# Mutating a nanobody against enterobactin esterase

The nanobody covered a patch of strands and adjoining loops on bacterial enterobactin esterase. Aromatic and aliphatic side chains offered nonpolar packing there, alongside several arginines and backbone groups available for hydrogen bonding.

Target sequence: MVANPAGAAVRAVDDAIEVTFWWRDPAGDETRSPHRRVWLYITGVTDHHQNARPQSLQRLPGTDAWFWRTTLSPTWRGSYCFIPSDRDDDFSPEVFSADAPDRALLREGWRKLLPRAIADPLNPHSWRGGRGHGVSALEMPQAPAQPGWDPLNEAHPAAPLP

Starting nanobody: QVQLVESGGGMVQPGGSLRLSCAASGFSIENEIMSWVRRAPGKGPEWVSTINENIGLISYADSVKGRFTISRDNAKNTLYLQMNSLKPEDTALYYCATIEPITGGFEIHWGQGTQVTVSS

In silico complex, binder last:
Amino acid sequence: MVANPAGAAVRAVDDAIEVTFWWRDPAGDETRSPHRRVWLYITGVTDHHQNARPQSLQRLPGTDAWFWRTTLSPTWRGSYCFIPSDRDDDFSPEVFSADAPDRALLREGWRKLLPRAIADPLNPHSWRGGRGHGVSALEMPQAPAQPGWDPLNEAHPAAPLP
Amino acid sequence: QVQLVESGGGMVQPGGSLRLSCAASGFSIENEIMSWVRRAPGKGPEWVSTINENIGLISYADSVKGRFTISRDNAKNTLYLQMNSLKPEDTALYYCATIEPITGGFEIHWGQGTQVTVSS
Repeated sequence: MVANPAGAAVRAVDDAIEVTFWWRDPAGDETRSPHRRVWLYITGVTDHHQNARPQSLQRLPGTDAWFWRTTLSPTWRGSYCFIPSDRDDDFSPEVFSADAPDRALLREGWRKLLPRAIADPLNPHSWRGGRGHGVSALEMPQAPAQPGWDPLNEAHPAAPLP
Repeated sequence: QVQLVESGGGMVQPGGSLRLSCAASGFSIENEIMSWVRRAPGKGPEWVSTINENIGLISYADSVKGRFTISRDNAKNTLYLQMNSLKPEDTALYYCATIEPITGGFEIHWGQGTQVTVSS
């Protein structure tokens, strides 16, 4: 595994990058924590524009750790945040029963959740957005140089939905 | 190709100690999620202890905190569980496990288990 100072663990596997997102639950393991979900909002991957089912991290049994793994392009660059939730009804149930969920239902769920988003505590490239919620930046090893892009000043993935 | 082989179980009196070992092959345990899980007679699995230094994780079930210590020797590719002050309720089949995150979930790779019996 190649260590990544950005908090998310990354590993090259052939021509792809495996990315594992981690969150340590301050409330503890499943016997103590009230959290039922830790929603993961990744720009261009799990955000409200992707017409995809919302993604939660999964708890590592018997621990305070939550995680989710995906594969990203070696050139990917973007932002993400976590949204811990104690509820089972953050989204309408129909969002999970369809291959391409209704965009309005998706947007409604994310609109209610995003003001509570937090940055990844393990990622030093994190900031508070203009509305006070947390955001973290992530660049894949082969992301093209973008003069002027500064993850500390640029991305607000928890900005209001259009 | 992932293999985990537990050893070090046996019978011990209450208050005694045992050290379990888990030899791993087919992968390096360094920076991986490694766990000890036990199954007592007639009960479901209980996650006893987990280590992943990448995220600063060393955790224990409440029932074993202060008595059990998880550790690893990366050069020997071996995970350990030091069990002290053993109690009859610690009697169980103890498994070494590695948890591999995958897209959409995770896979658990298990060893065969080693029996620990604590009785007077």

In the starting model, the binder's CDR2 lay against target W22, R24 and T63, while CDR3 covered target L60, P61, F67 and R69. Binder E32 and D62 formed salt bridges with target R11 and R32, respectively. All structures and binding effects described here were computed, not measured.

## 1. T50→P + I55→P + L57→D

The CDR2 mutant T50→P + I55→P + L57→D was expected to hurt binding. Originally, T50 packed against target T63, I55 against target W22 and L122, and L57 against target R24 and T63. The mutant could not be placed reliably. The prolines may have distorted the loop, or the aspartate spoiled its packing.

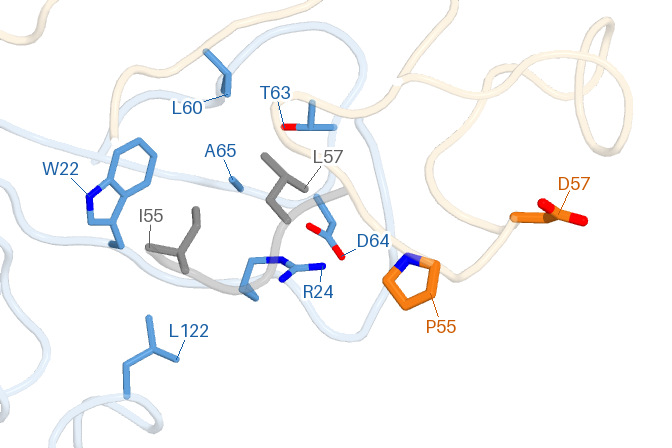
I55→P + L57→D overlaid on the earlier pose near target W22, R24 and T63, with old side chains gray, new ones orange and target residues blue. Dashes in these pictures mark polar contacts in a single prediction; the description keeps to bonds found in a majority of the models.

## 2. I55→F

I55→F was expected to hurt badly. Besides packing against target W22 and L122, the isoleucine made a backbone hydrogen bond with target R24. No dependable pose emerged, but the larger ring may have fitted poorly in this version of the interface.

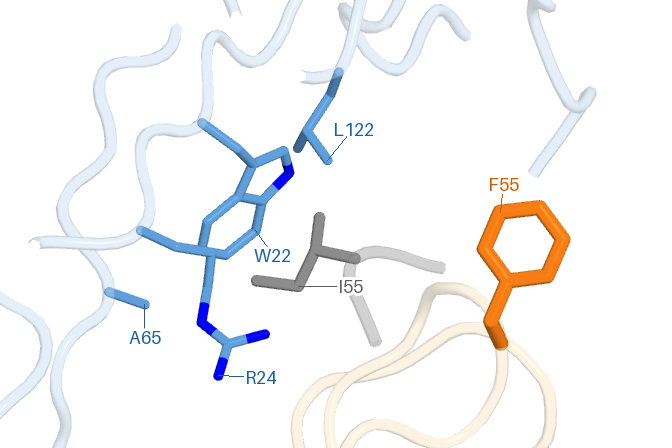
I55→F overlaid on the earlier pose beside target W22, R24 and L122.

## 3. N31→I + I55→S + P101→Y

Changing all three CDRs with N31→I + I55→S + P101→Y was expected to hurt greatly. N31 had only grazed target M1, whereas P101 rested against target T20, F67 and R69. The mutant's placement was uncertain. Serine may have offered target W22 too little nonpolar surface, and tyrosine may have crowded the strands.

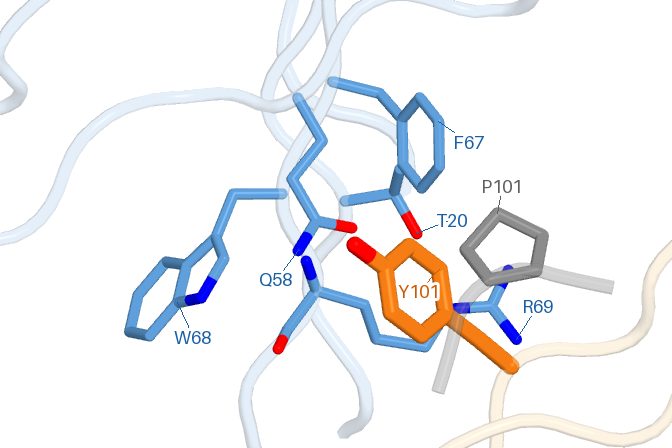
P101→Y overlaid on the earlier pose beside target T20, F67 and R69.

## 4. L57→H + G104→N + G105→Q

Together, L57→H + G104→N + G105→Q were expected to hurt severely. In CDR3, G104 had made a backbone hydrogen bond with target Q58, and G105 had brushed target Q58 and F67. Glycine permits turns that most residues resist, so the loop may have been strained. Without a reliable pose, this could not be separated from the loss of the CDR2 leucine.

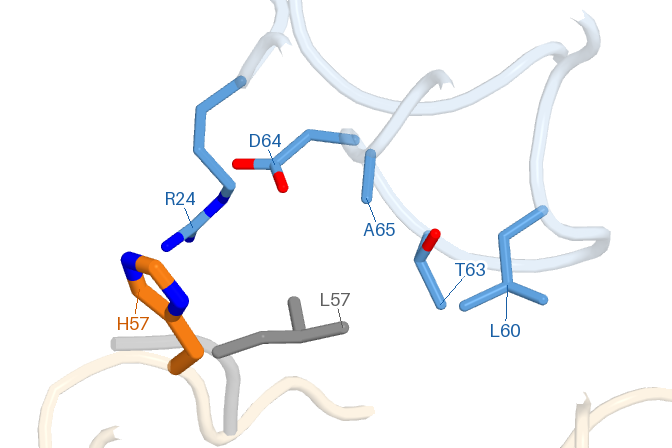
L57→H overlaid on the earlier pose near target R24 and T63.

## 5. F106→K

In CDR3, F106→K was expected to hurt. The phenylalanine had lain against target P61 and F67. The lysine's contacts were unresolved, but a flexible, charged chain was probably a poor substitute for a ring on that nonpolar patch.

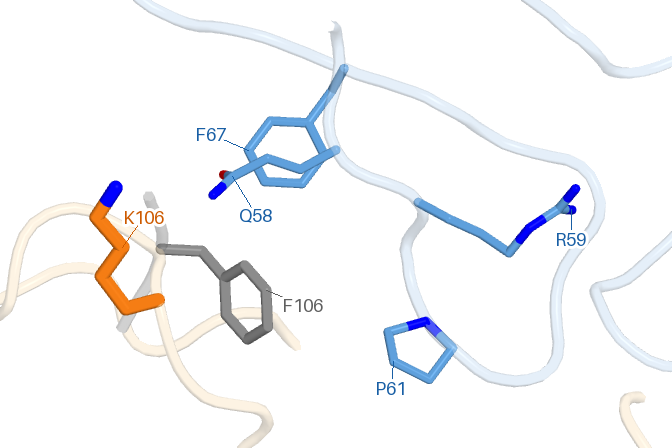
F106→K beside target Q58, P61 and F67.

## 6. I55→L

The CDR2 mutation I55→L was expected to hurt. Leucine keeps isoleucine's size and hydrophobicity while moving its branch point, which suggested that shape mattered beside target W22 and L122. No trustworthy pose was available to confirm this.

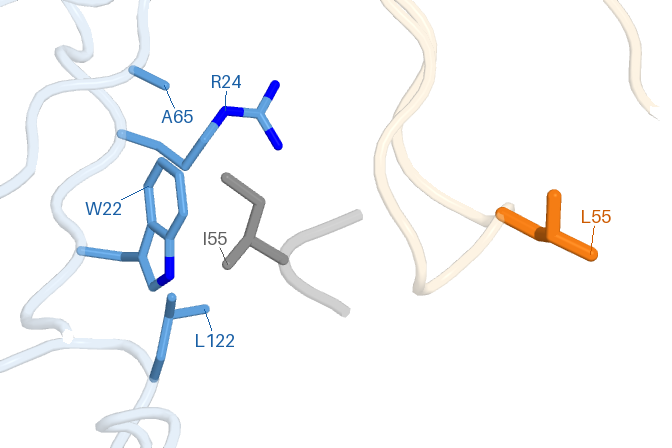
I55→L overlaid on the earlier pose near target W22 and L122.

## 7. L57→D

On its own, L57→D was expected to hurt. An aspartate might seem a natural partner for target R24, but the leucine had packed against that arginine and target T63. Lost packing and the cost of stripping water from a carboxylate may have outweighed any attraction, though the new geometry was uncertain.

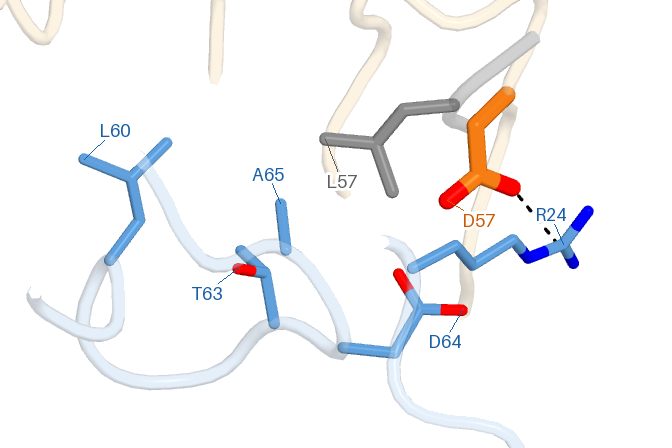
L57→D beside target R24, T63 and D64.

## 8. I55→P

Taken alone, I55→P was expected to hurt greatly. Proline restricts the backbone and lacks an amide hydrogen, so it may have disturbed the hydrogen bond with target R24; the model settled on no clear pose. Mutant 1 contained this mutation yet suffered less, so the predicted penalties did not simply add.

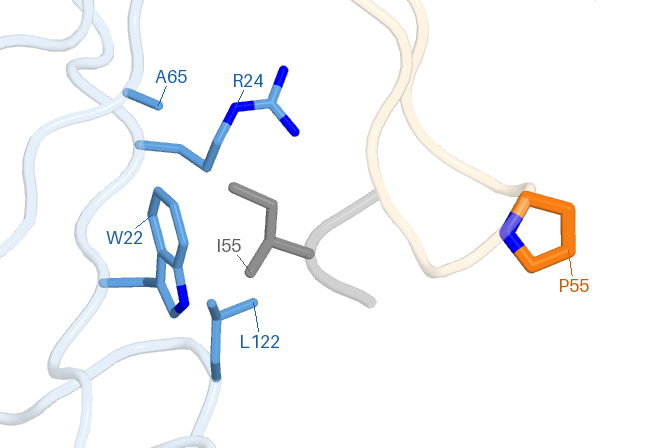
I55→P overlaid on the earlier pose beside target W22 and R24.

## 9. S59→Y

Enlarging a CDR2 residue through S59→Y was expected to hurt. The serine had only skimmed target G62 and T63. The tyrosine could not be located confidently and may have lacked room against that loop. The starting nanobody remained the running best.

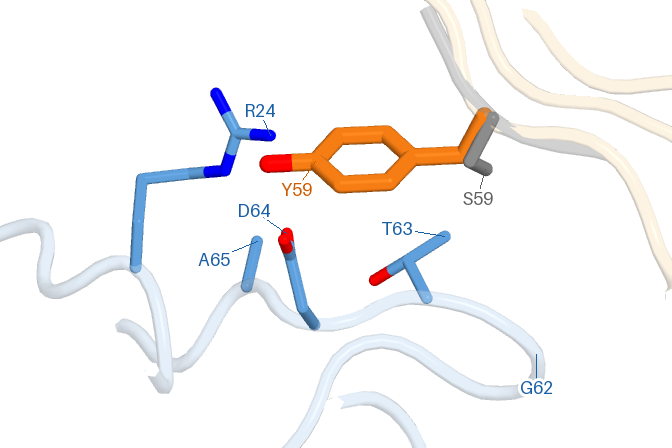
S59→Y overlaid on the earlier pose near target G62 and T63.

## 10. I33→F + P101→L + T103→I

The combination I33→F + P101→L + T103→I was expected to help greatly, and it became the running best. In CDR1, F33 kept the isoleucine's contact with target L60 but lost target W22. In CDR3, L101 gave up target T20 while retaining packing against target F67 and R69 and a backbone hydrogen bond with the latter. Where T103 had hardly reached target R69 and T70, I103 packed against both and against target E18.

Elsewhere, binder G104 gained a backbone-to-backbone hydrogen bond with target R69, and binder S59 bonded to the backbone of target G62. Binder I55 lost target L122, and binder G56 lost its hydrogen bond with target R24. A closer fit of CDR3 along the strand plausibly explained the gain, but no single mutation could be credited.

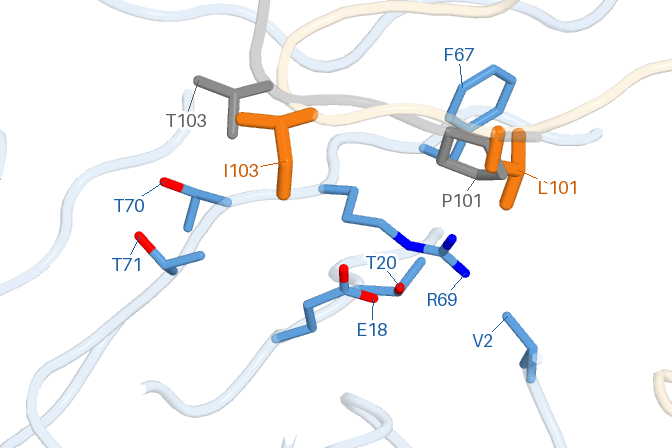
P101→L + T103→I beside target E18, F67, R69 and T70.

## 11. G56→K + I103→T + F106→W

Against the new running best, G56→K + I103→T + F106→W was expected to hurt badly. It placed a positive charge near target R24, removed the isoleucine that lay against target E18, R69 and T70, and enlarged the ring beside target P61 and F67. Any of these could have contributed, and no reliable pose distinguished them.

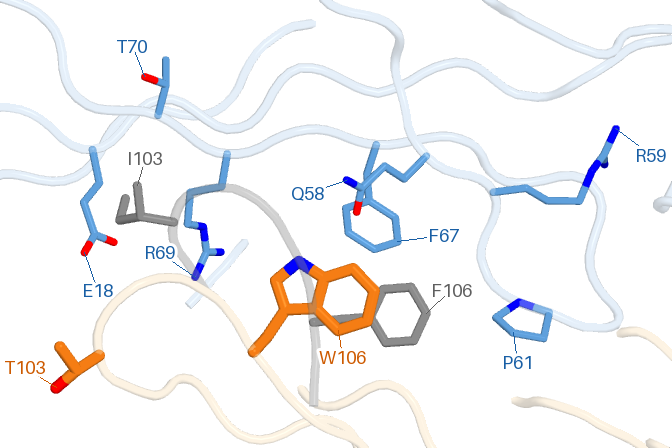
I103→T + F106→W overlaid on the earlier pose near target P61, F67, R69 and T70.

## 12. F33→T + L101→Y + I102→P

F33→T + L101→Y + I102→P was expected to hurt severely. F33 had covered target L60, and L101 target F67 and R69, while I102 had just brushed target R69. The new contacts were unclear. As in mutant 3, tyrosine at binder position 101 accompanied a large setback, but a smaller residue at 33 or a stiffened CDR3 could also have been responsible.

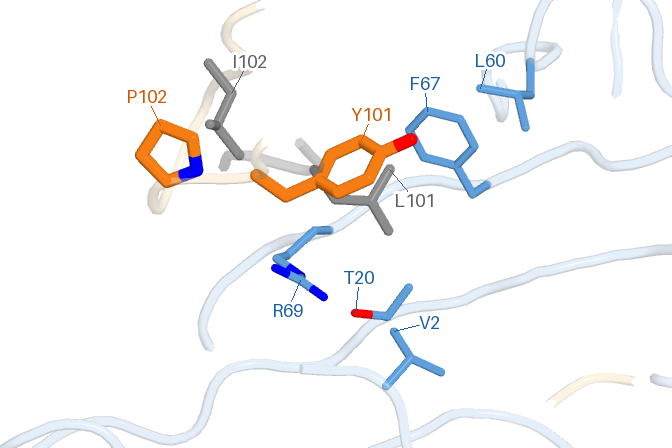
L101→Y + I102→P overlaid on the earlier pose near target F67 and R69.

## 13. N31→Y

In CDR1, N31→Y was expected to hurt greatly. The asparagine had scarcely met target M1; the tyrosine packed against target A9, and the whole nanobody shifted. New contacts included a salt bridge from binder E32 to target R69. However, binder framework residue W47 left target P61 and G62, and binder T50 left target T63. The gains apparently did not repay losing hold of that loop.

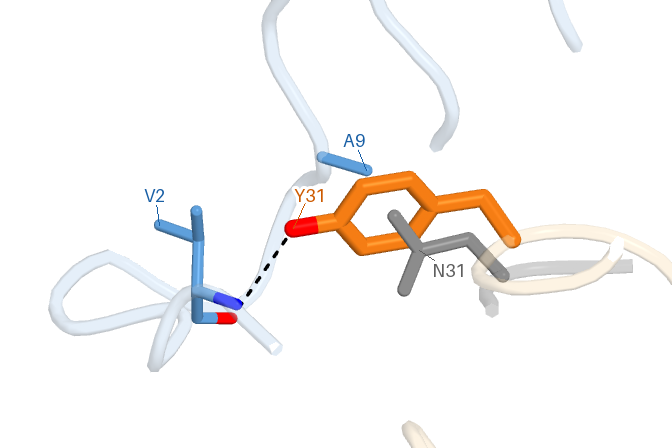
N31→Y near target V2 and A9, with the old binder overlaid on the new pose.

## 14. I55→F

Added to mutant 10, I55→F was expected to help and was carried into the running best. The ring kept contact with target W22 and reached target F67. The backbone hydrogen bond with target R24 passed from binder position 55 to G56. Binder L57 lost its packing with target R24, binder S59 its bond with target G62, and binder I103 its contact with target E18.

The same mutation had been strongly disfavored in mutant 2. Perhaps the intervening changes made room, since binder residue 33 no longer packed against target W22.

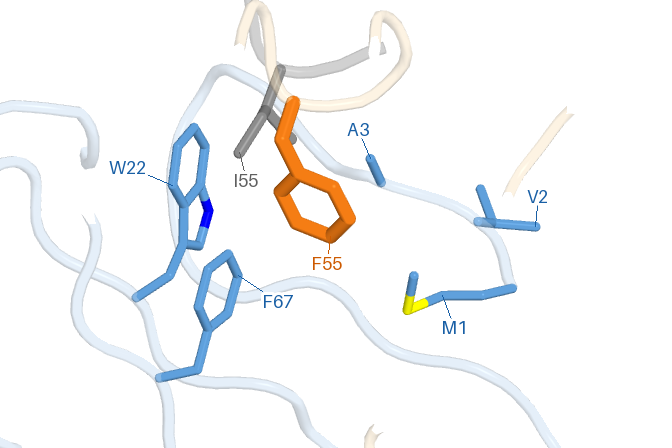
I55→F beside target W22 and F67.

## 15. I99→W

The CDR3 mutation I99→W was expected to hurt and was not kept. In the running best, I99 only grazed target L60, whereas tryptophan packed against target L60 and P61. These added contacts did not explain the poorer outcome.

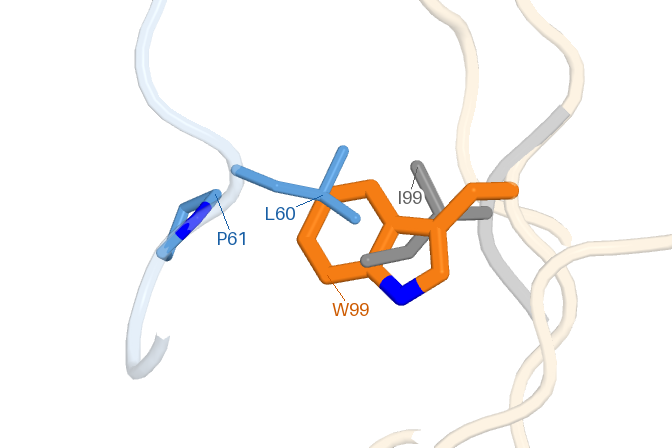
I99→W beside target L60 and P61.

## The resulting design and the target's preferences

The overall best was mutant 14, carrying I33→F + I55→F + P101→L + T103→I. It was predicted to bind far better than the start, with moderate confidence in the modelled interface.

Final nanobody: QVQLVESGGGMVQPGGSLRLSCAASGFSIENEFMSWVRRAPGKGPEWVSTINENFGLISYADSVKGRFTISRDNAKNTLYLQMNSLKPEDTALYYCATIELIIGGFEIHWGQGTQVTVSS

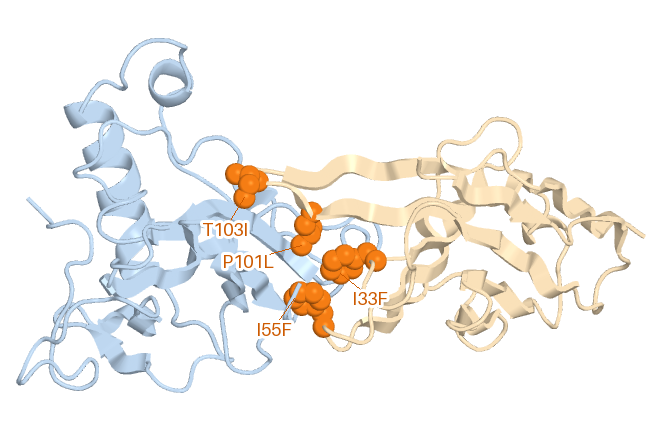
The final complex, with the target pale blue, the binder pale orange and side chains that differ from the start as orange spheres.

The predictions favored nonpolar coverage of target W22, L60, P61 and F67, supplied by phenylalanines at binder positions 33, 55 and 106. The ring at 55 was favored only once binder F33, L101 and I103 were present. Along target R69 and T70, the preferred arrangement combined the binder's aliphatic L101 and I103 with backbone hydrogen bonds from L101 and G104. The best model also kept binder W47, T50 and L57 against the target's P61–T63 loop, binder G56 bonded to target R24, and the acidic binder D62 paired with target R32.

On the binder, the predictions disfavored aspartate at 57, lysine at 106 and large aromatics at the lightly touching positions 31, 59 and 99. Proline and leucine at 55 were disfavored in the starting background, while tyrosine at 101 was suspect but never tested alone.